The target is the ribonuclease P protein component from an unclassified Parcubacteria group organism.

Target sequence: MPVKLGRISRQKDFDRIWRQGKTWRNKFFVLRLLMNDLPHVRLAVVVSNKISRKAVVRNRLRRQTKEILRQALSDSAKGCDLVFIGQPSLVGGDFLEIKEAVVDLLKKSDV

Starting nanobody, numbered sequentially along the chain: DVQLQASGGGSVQAGGSLRLSCVASQNLPSDWLLGWYRQVPGSQRERVALIGDKNTLYAGSVEGRFTISRDNAKNSIYLQMNNLKPEDSAVYYCRALGYGDYWGQGTQVTVSS

Predicted structure:
């Protein structure tokens, strides 16, 4: 069953995640994670202009990453805020490579 | 939990072929990521081939020589390895990755020159 994903959009929530969150990384992403008191996972996927100057590319990578996360997270995942930050290699990544990288980070972080 | 049983490894001379098999203890959802990885002692496991629902990906060093496939009716993943080289010698592990992350026990491939 697909997991309900909230969105991280408030600056104060980002500030808390930056100050208190834990970090994992691989070739394609940096993951910042902070537990929240909500009944669900909240997500942000950041693909900056440094990754690609083309908005269409950035939006595609964000969408692909969000869909992978929606499929990979279990209904039993504890409420946490996840920020996935794309790294330069992400632009050249094959969809299966990106999927592998996302799921490996979730495993590393015990989500 | 899903259990994966890898087989089909062995010794072969360079230029030869082997077919690896991996049988799952239950059906694997079509949207899970399945794959083969290999490991030489003292190194990290490296990706060899991945298969999703309708797409595949190969490491550059094996592209054109190896073919990954799946048979959902048999809960099985295969790796056909042709034109084998000594640098392909490793323990090969199958993996199923979805809501969980499952690995086979490995099967040794040894390619002699």
């Amino acid at each position: 069953m697909p997991v309900k994903l909230g969105r991280i959009s408030r600056q104060k929530d980002f500030d808390r995640i930056w100050r208190q969150g834990k970090t994992w990384r691989n070739k394609f992403f940096v993951l910042r994670l902070l537990m929240n008191d909500l009944p669900h996972v909240r997500l942000a996927v950041v693909v900056s202009n440094k990754i690609s100057r083309k908005a269409v590319v950035r939006n595609r990578l964000r969408r692909q990453t969000k869909e992978i996360l929606r499929q990979a997270l279990s209904d039993s995942a504890k409420g946490c805020d996840l920020v996935f930050i794309g790294q330069p290699s992400l632009v050249g990544g094959d969809f299966l490579e990106i999927k592998e990288a996302v799921v490996d980070l979730l495993k590393k972080s015990d989500v | 939990d899903v259990q994966l049983q890898a087989s089909g490894g062995g010794s072969v001379q360079a230029g030869g072929s082997l077919r690896l098999s991996c049988v799952a203890s239950q059906n694997l959802p079509s949207d899970w990521l399945l794959g083969w990885y290999r490991q030489v002692p003292g190194s990290q496991r490296e990706r060899v081939a991945l298969i999703g629902d309708k797409n595949t990906l190969y490491a550059g060093s094996v592209e054109g020589r190896f073919t990954i496939s799946r048979d959902n009716a048999k809960n099985s993943i295969y790796l056909q390895m042709n034109n084998l080289k000594p640098e392909d010698s490793a323990v090969y592990y199958c993996r199923a990755l979805g809501y969980g992350d499952y690995w086979g026990q490995g099967t040794q491939v040894t390619v002699s020159s």

All structures here are computer models, so every binding outcome is a prediction rather than a measurement.

## Leu50Val

Does Leu50Val, in the binder's CDR2, damage the interface? Leu50 rests against the target's Leu96. Yes, predicted binding suffers badly. The mutant has no reliable placement on the target, perhaps because valine is too short to maintain that hydrophobic contact.

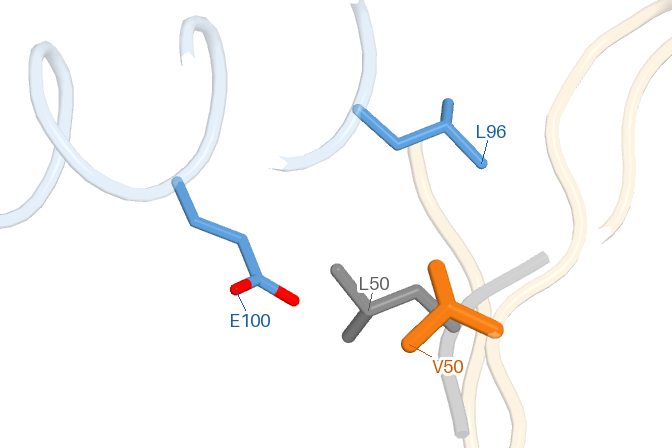
Leu50Val beside target Leu96 and Glu100, with the old side chain gray, the new one orange and target residues blue. Here and below, any dashes link polar atoms that lie close in one sampled model; a bond that most other predictions lack is treated as absent in the text.

## Leu33Phe and Tyr99Val

Do Leu33Phe and Tyr99Val improve the fit? In CDR1, Leu33 touches target Leu96, Lys99 and Glu100, while Tyr99 in CDR3 meets target Gln71 and Ser74. No, modelled binding is far worse. With no dependable pose, either added bulk at 33 or lost reach at 99 could be responsible.

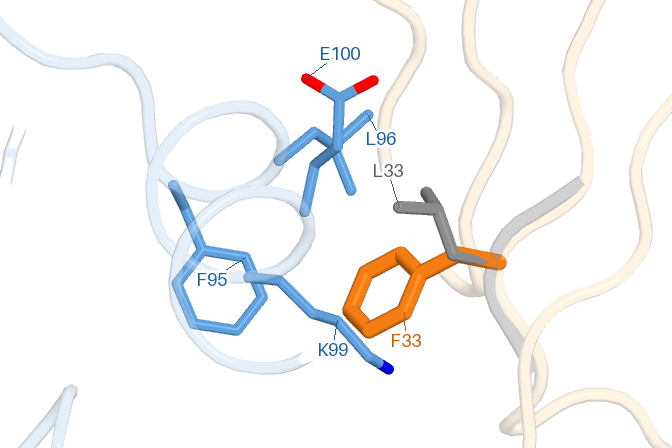
Leu33Phe overlaid on the earlier pose, near target Leu96, Lys99 and Glu100.

## Leu33Thr and Asp101Thr

Is Leu33Thr with Asp101Thr predicted to bind better or worse than the running best? Leu33 lies against a target helix, and CDR3's Asp101 forms a salt bridge with target Lys107, close to the like-charged Asp104. Much worse, the prediction says. The pose is uncertain, and losing either hydrophobic surface or the charge pair could explain it.

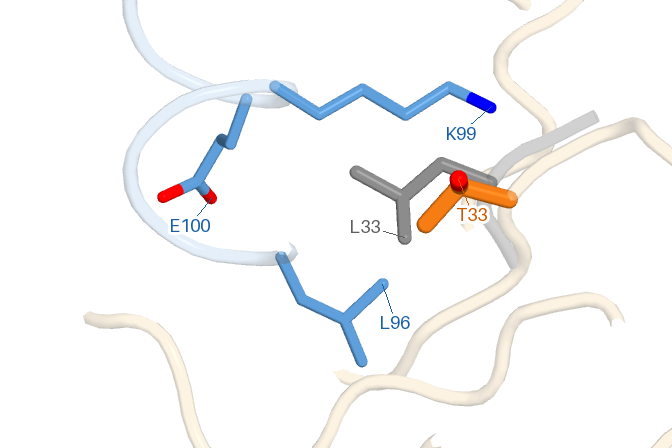
Leu33Thr overlaid on the earlier pose, near target Leu96, Lys99 and Glu100.

## Leu34Met and Asn55Thr

Are Leu34Met and Asn55Thr expected to make a better binder? Leu34 in CDR1 has no consistent target contact, while Asn55 in CDR2 leans on target Leu96. No, a much poorer one is predicted. No convincing complex emerges to show which change matters.

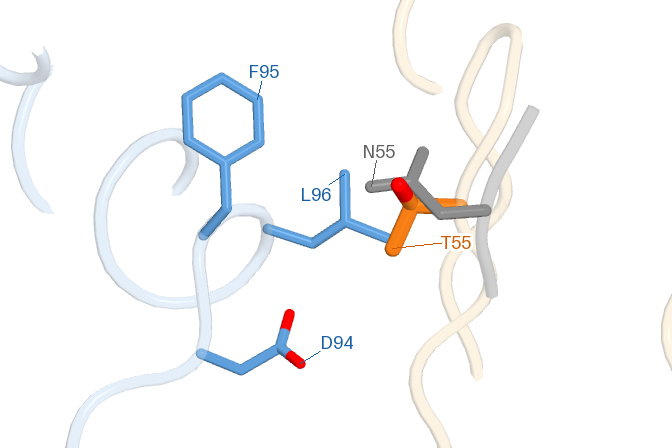
Asn55Thr overlaid on the earlier pose, near target Asp94, Phe95 and Leu96.

## Gly52Val and Tyr99Arg

Would the binder do better or worse after Gly52Val and Tyr99Arg? CDR2's Gly52 grazes target Leu96, and Tyr99 lies against target Gln71 and Ser74. Far worse, according to the model. The placement is unreliable. Branched valine might strain CDR2, but its effect cannot be separated from the arginine's.

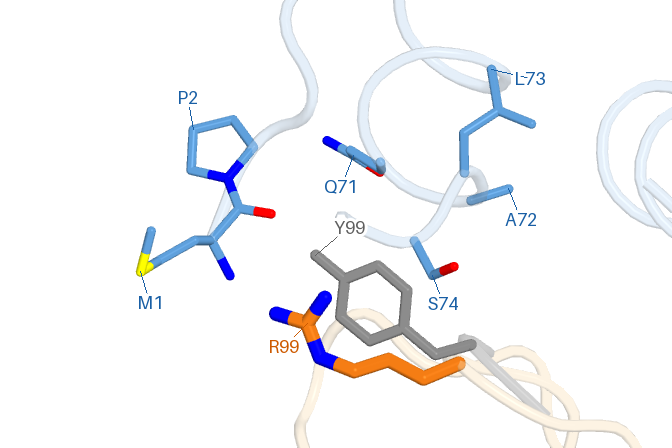
Tyr99Arg overlaid on the earlier pose, near target Gln71, Ala72, Leu73 and Ser74.

## Leu50His and Gly52Ala

Following Leu50His and Gly52Ala, how does the binder compare with the running best? Both original residues meet target Leu96, Gly52 only faintly. The mutant's predicted binding is far weaker, with no settled pose. A polar ring may be a poor substitute for leucine, though alanine could contribute too.

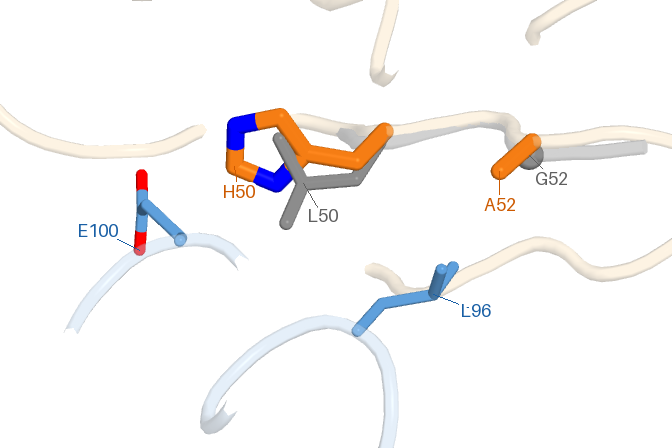
Leu50His and Gly52Ala overlaid on the earlier pose, near target Leu96 and Glu100.

## Leu33Ile and Ile51Leu

Do Leu33Ile and Ile51Leu harm the interface? Leu33 contacts target Leu96, Lys99 and Glu100, while Ile51 in CDR2 only brushes Leu96. Yes, binding is expected to suffer, and the pose is doubtful. Both swaps preserve size and hydrophobicity, which suggests that branching matters at one or both sites.

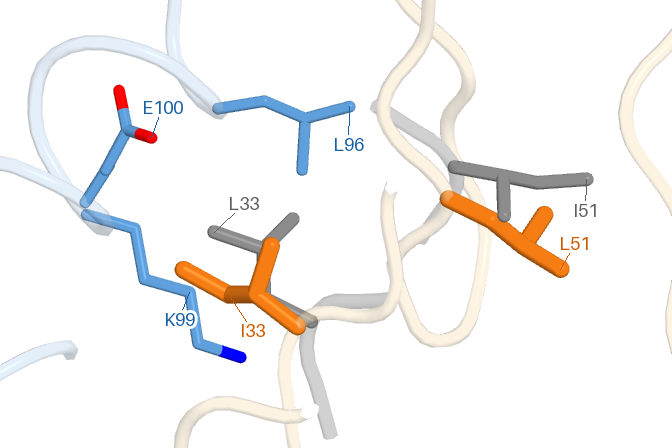
Leu33Ile and Ile51Leu near target Leu96, Lys99 and Glu100.

## Thr56Lys and Gly98Met

Do Thr56Lys and Gly98Met improve complementarity? CDR2's Thr56 skims target Leu96, and CDR3's Gly98 hardly reaches target Ala72. Yes, predicted binding improves, and this mutant becomes the running best.

Lys56 still only skims Leu96, but Met98 settles against target Gln71, Ala72 and Lys99. The backbones of Met98 and Tyr99 hydrogen-bond to target Lys107, which loses its salt bridge with the binder's Asp101. Methionine plausibly fills space that glycine left empty, although this pair cannot assign the credit.

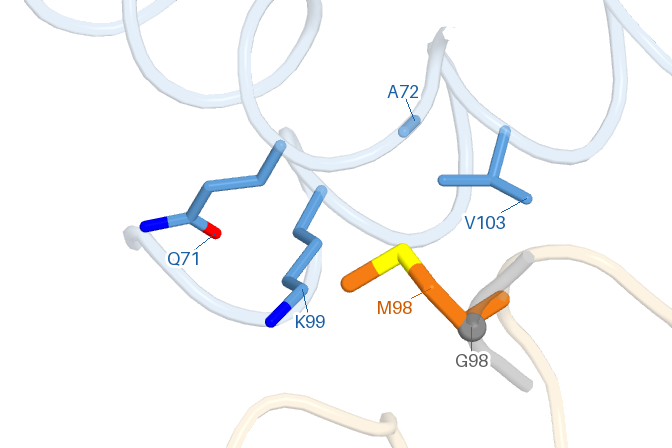
Gly98Met near target Gln71, Ala72, Lys99 and Val103.

## Arg95Lys and Tyr99Thr

Would Arg95Lys with Tyr99Thr be expected to bind better or worse than the running best? CDR3's Arg95 forms salt bridges with target Glu100 and Asp104, and Tyr99 hydrogen-bonds to target Lys107 and the backbone of Gln71. Far worse, in the model, with no trustworthy pose. Lysine keeps the charge but lacks arginine's forked tip, and threonine lacks tyrosine's reach. Either could matter.

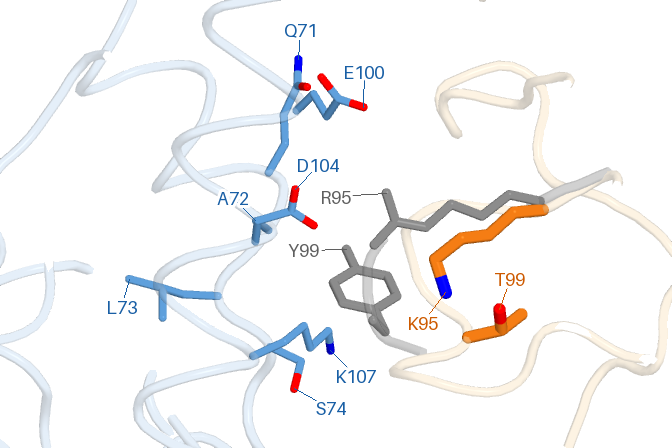
Arg95Lys and Tyr99Thr overlaid on the earlier pose, near target Gln71, Glu100, Asp104 and Lys107.

## Arg95Tyr

Is the Arg95Tyr mutant modelled as a better binder? Arg95 pairs with the target's acidic Glu100 and Asp104. No, it is predicted to be far poorer. It finds no clear position on the target, probably because neutral tyrosine cannot supply the salt bridges.

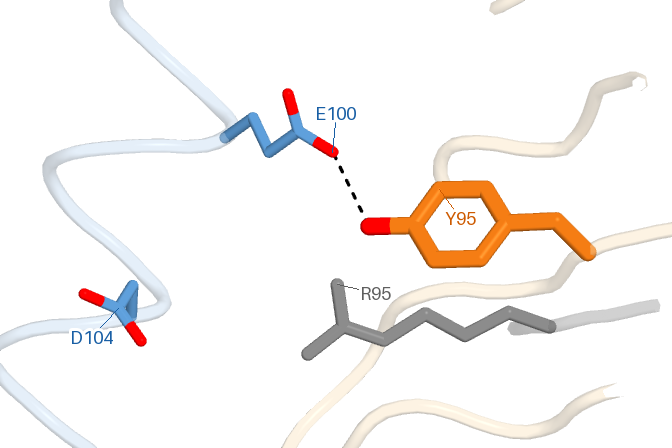
Arg95Tyr near target Glu100 and Asp104.

## Lys56Asn

Would computed binding be better or worse after Lys56Asn? Lys56 has only a glancing contact with target Leu96. Worse, the model suggests. Asn56 makes no lasting contact, and the binder's Leu33 and Asn55 also lose their packing against Leu96. Lysine may therefore help indirectly, by positioning nearby residues.

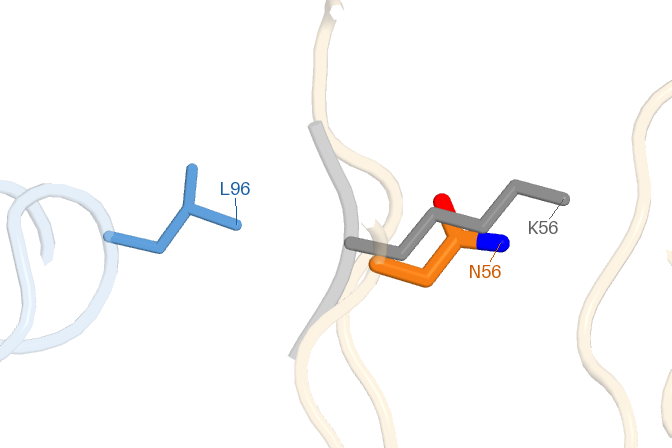
Lys56Asn near target Leu96.

## Leu34Ser and Met98Gly

How does Leu34Ser with Met98Gly compare with the running best? Leu34 has no regular target contact, whereas Met98 touches target Gln71, Ala72 and Lys99 and hydrogen-bonds to Lys107. The mutant is predicted to bind worse.

Ser34 remains out of contact, and Gly98 merely grazes target Ala72 and Val103. Target Lys107 regains its salt bridge with Asp101 but loses its bond to Tyr99's backbone. Lost methionine packing is a likely cause, though serine could also unsettle the fold.

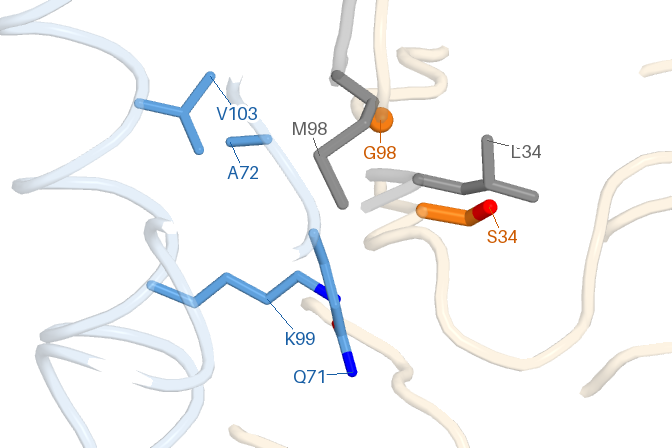
Met98Gly and Leu34Ser, shown with target Gln71, Ala72, Lys99 and Val103.

## Leu50Ala

Does Leu50Ala damage the interface? Leu50 now sits against target Leu96 and Glu100. Yes, modelled binding falls sharply and the pose becomes uncertain. As with valine, a shorter side chain probably leaves a gap.

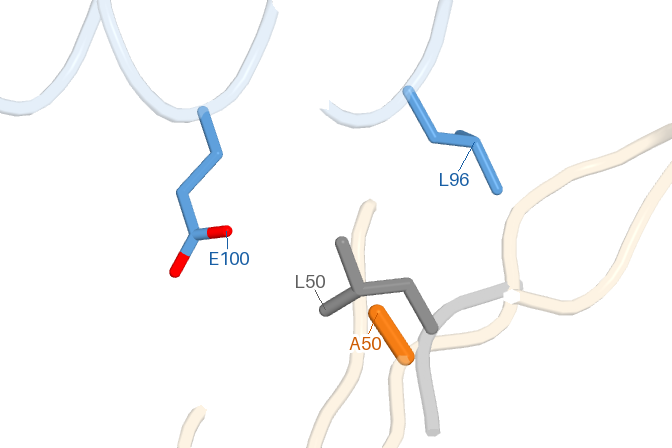
Leu50Ala near target Leu96 and Glu100.

## Tyr99Lys

Does Tyr99Lys improve the fit? Tyr99 hydrogen-bonds to the backbone of target Gln71 and, through its own backbone, to target Lys107. Yes, computed binding improves, making this the running best.

The binder's new Lys99 lies along target Gln71 and Ala72 and forms a salt bridge with Asp75 in the adjoining loop. Its flexible chain seems to provide packing while delivering a charge that tyrosine lacks.

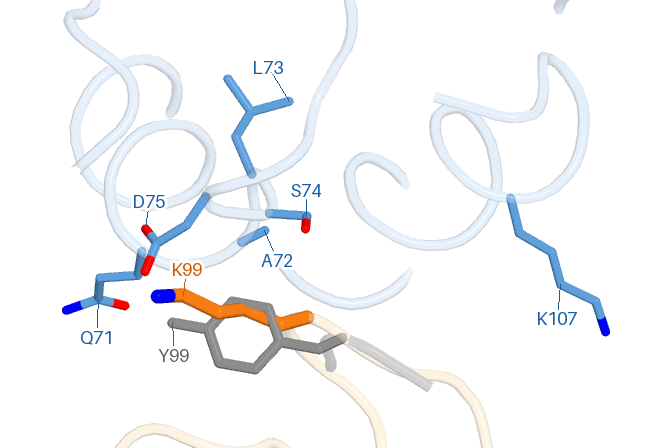
Tyr99Lys near target Gln71, Ala72, Asp75 and Lys107.

## Leu50His and Lys56Phe

Is Leu50His with Lys56Phe predicted to bind better or worse than the running best? Leu50 contacts target Leu96 and Glu100, and Lys56 just brushes Leu96. Much worse, in the model, with no credible pose. Earlier single changes found both positions sensitive, so either ring could be responsible.

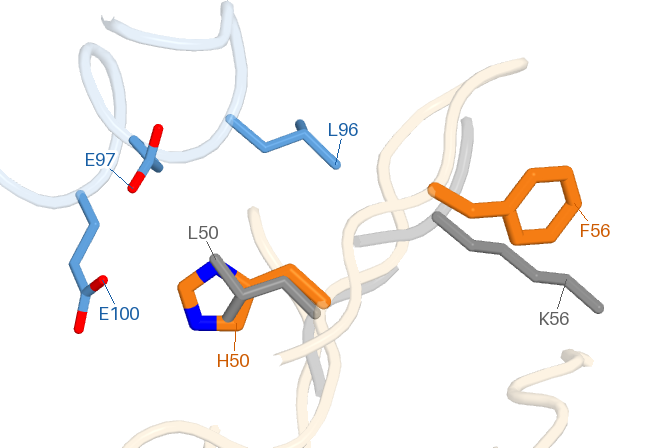
Leu50His and Lys56Phe near target Leu96, Glu97 and Glu100.

## Leu33Asn and Arg95Tyr

Are Leu33Asn and Arg95Tyr expected to give a better binder? Leu33 touches target Leu96, Lys99 and Glu100, while Arg95 now pairs with target Asp104, near the like-charged Lys107. No, a far poorer one is predicted, and its placement is unresolved. Arg95Tyr was costly alone, so this says little about asparagine.

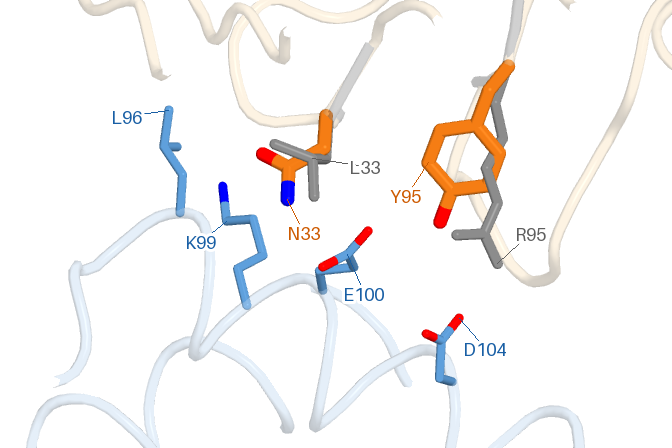
Leu33Asn and Arg95Tyr overlaid on the earlier pose, near target Leu96, Lys99, Glu100 and Asp104.

## Leu97Ala

Would the binder fare better or worse after Leu97Ala? Leu97 in CDR3 rests on target Val103. Far worse, the model indicates, and no firm pose emerges. Trimming the side chain probably removes hydrophobic contact that this version of the binder relies on.

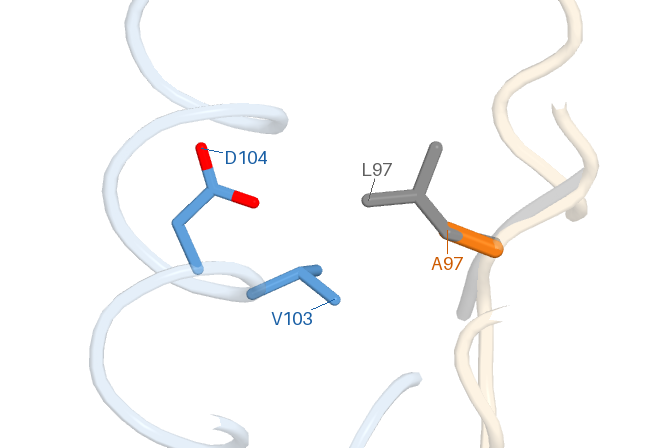
Leu97Ala overlaid on the earlier pose, near target Val103 and Asp104.

## Gly52Asp and Leu97Ala

Following Gly52Asp and Leu97Ala, how does the binder compare with the running best? Gly52 scarcely touches target Leu96, and Leu97 lies on target Val103. The mutant is predicted to bind better, and both changes are kept.

Asp52 presses against target Leu96 and forms a salt bridge with target Lys99. Ala97 only grazes Val103, and the binder's Leu33 loses its packing on Leu96. Since Leu97Ala alone did so poorly, the gain points to Asp52, whose charge pair may supply an alternative anchor. Asp52 with Leu97 is untested.

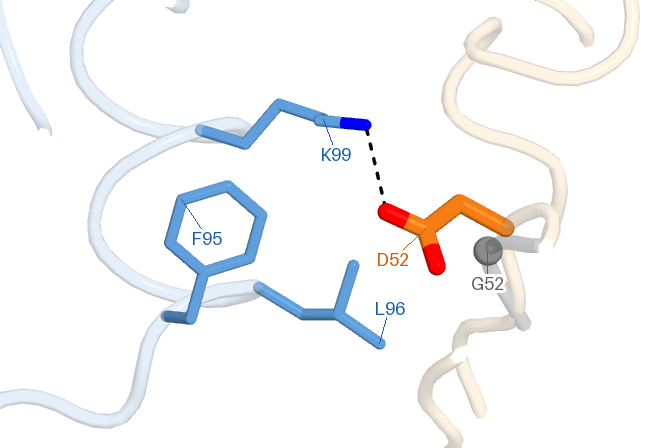
Gly52Asp near target Phe95, Leu96 and Lys99.

## The resulting design

The best design overall carries Gly52Asp, Thr56Lys, Leu97Ala, Gly98Met and Tyr99Lys. It is predicted to bind far better than the starting nanobody, with a confidently modelled interface.

Final sequence: DVQLQASGGGSVQAGGSLRLSCVASQNLPSDWLLGWYRQVPGSQRERVALIDDKNKLYAGSVEGRFTISRDNAKNSIYLQMNNLKPEDSAVYYCRAAMKGDYWGQGTQVTVSS

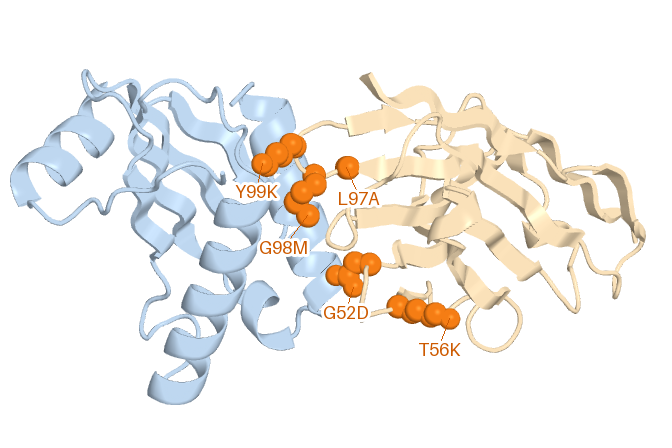
The final complex, with the target pale blue, the binder pale orange and side chains that differ from the start as orange spheres.

## What this target wants

The predictions favor hydrophobic cover for target Leu96, surrounded by complementary charges. Binder Leu50 provides that cover alongside Asn55 and Leu57, and Lys56 seems to help indirectly. Leu33 is worth keeping against target Lys99 and Glu100, though it was only ever changed in pairs.

For the charges, the models favor Arg95 facing target Asp104, Asp52 facing target Lys99, and the binder's Lys99 reaching target Asp75. The untested framework residues Tyr37 and Arg47 add a hydrogen bond to target Glu100 and salt bridges to Glu97 and Glu100, respectively. At binder position 98, a long nonpolar methionine appears to suit the surface around target Gln71 and Ala72.

The predictions argue against shortening Leu50, replacing Arg95 with tyrosine, swapping Lys56 for asparagine, or trimming Leu97 without a compensating contact such as Asp52.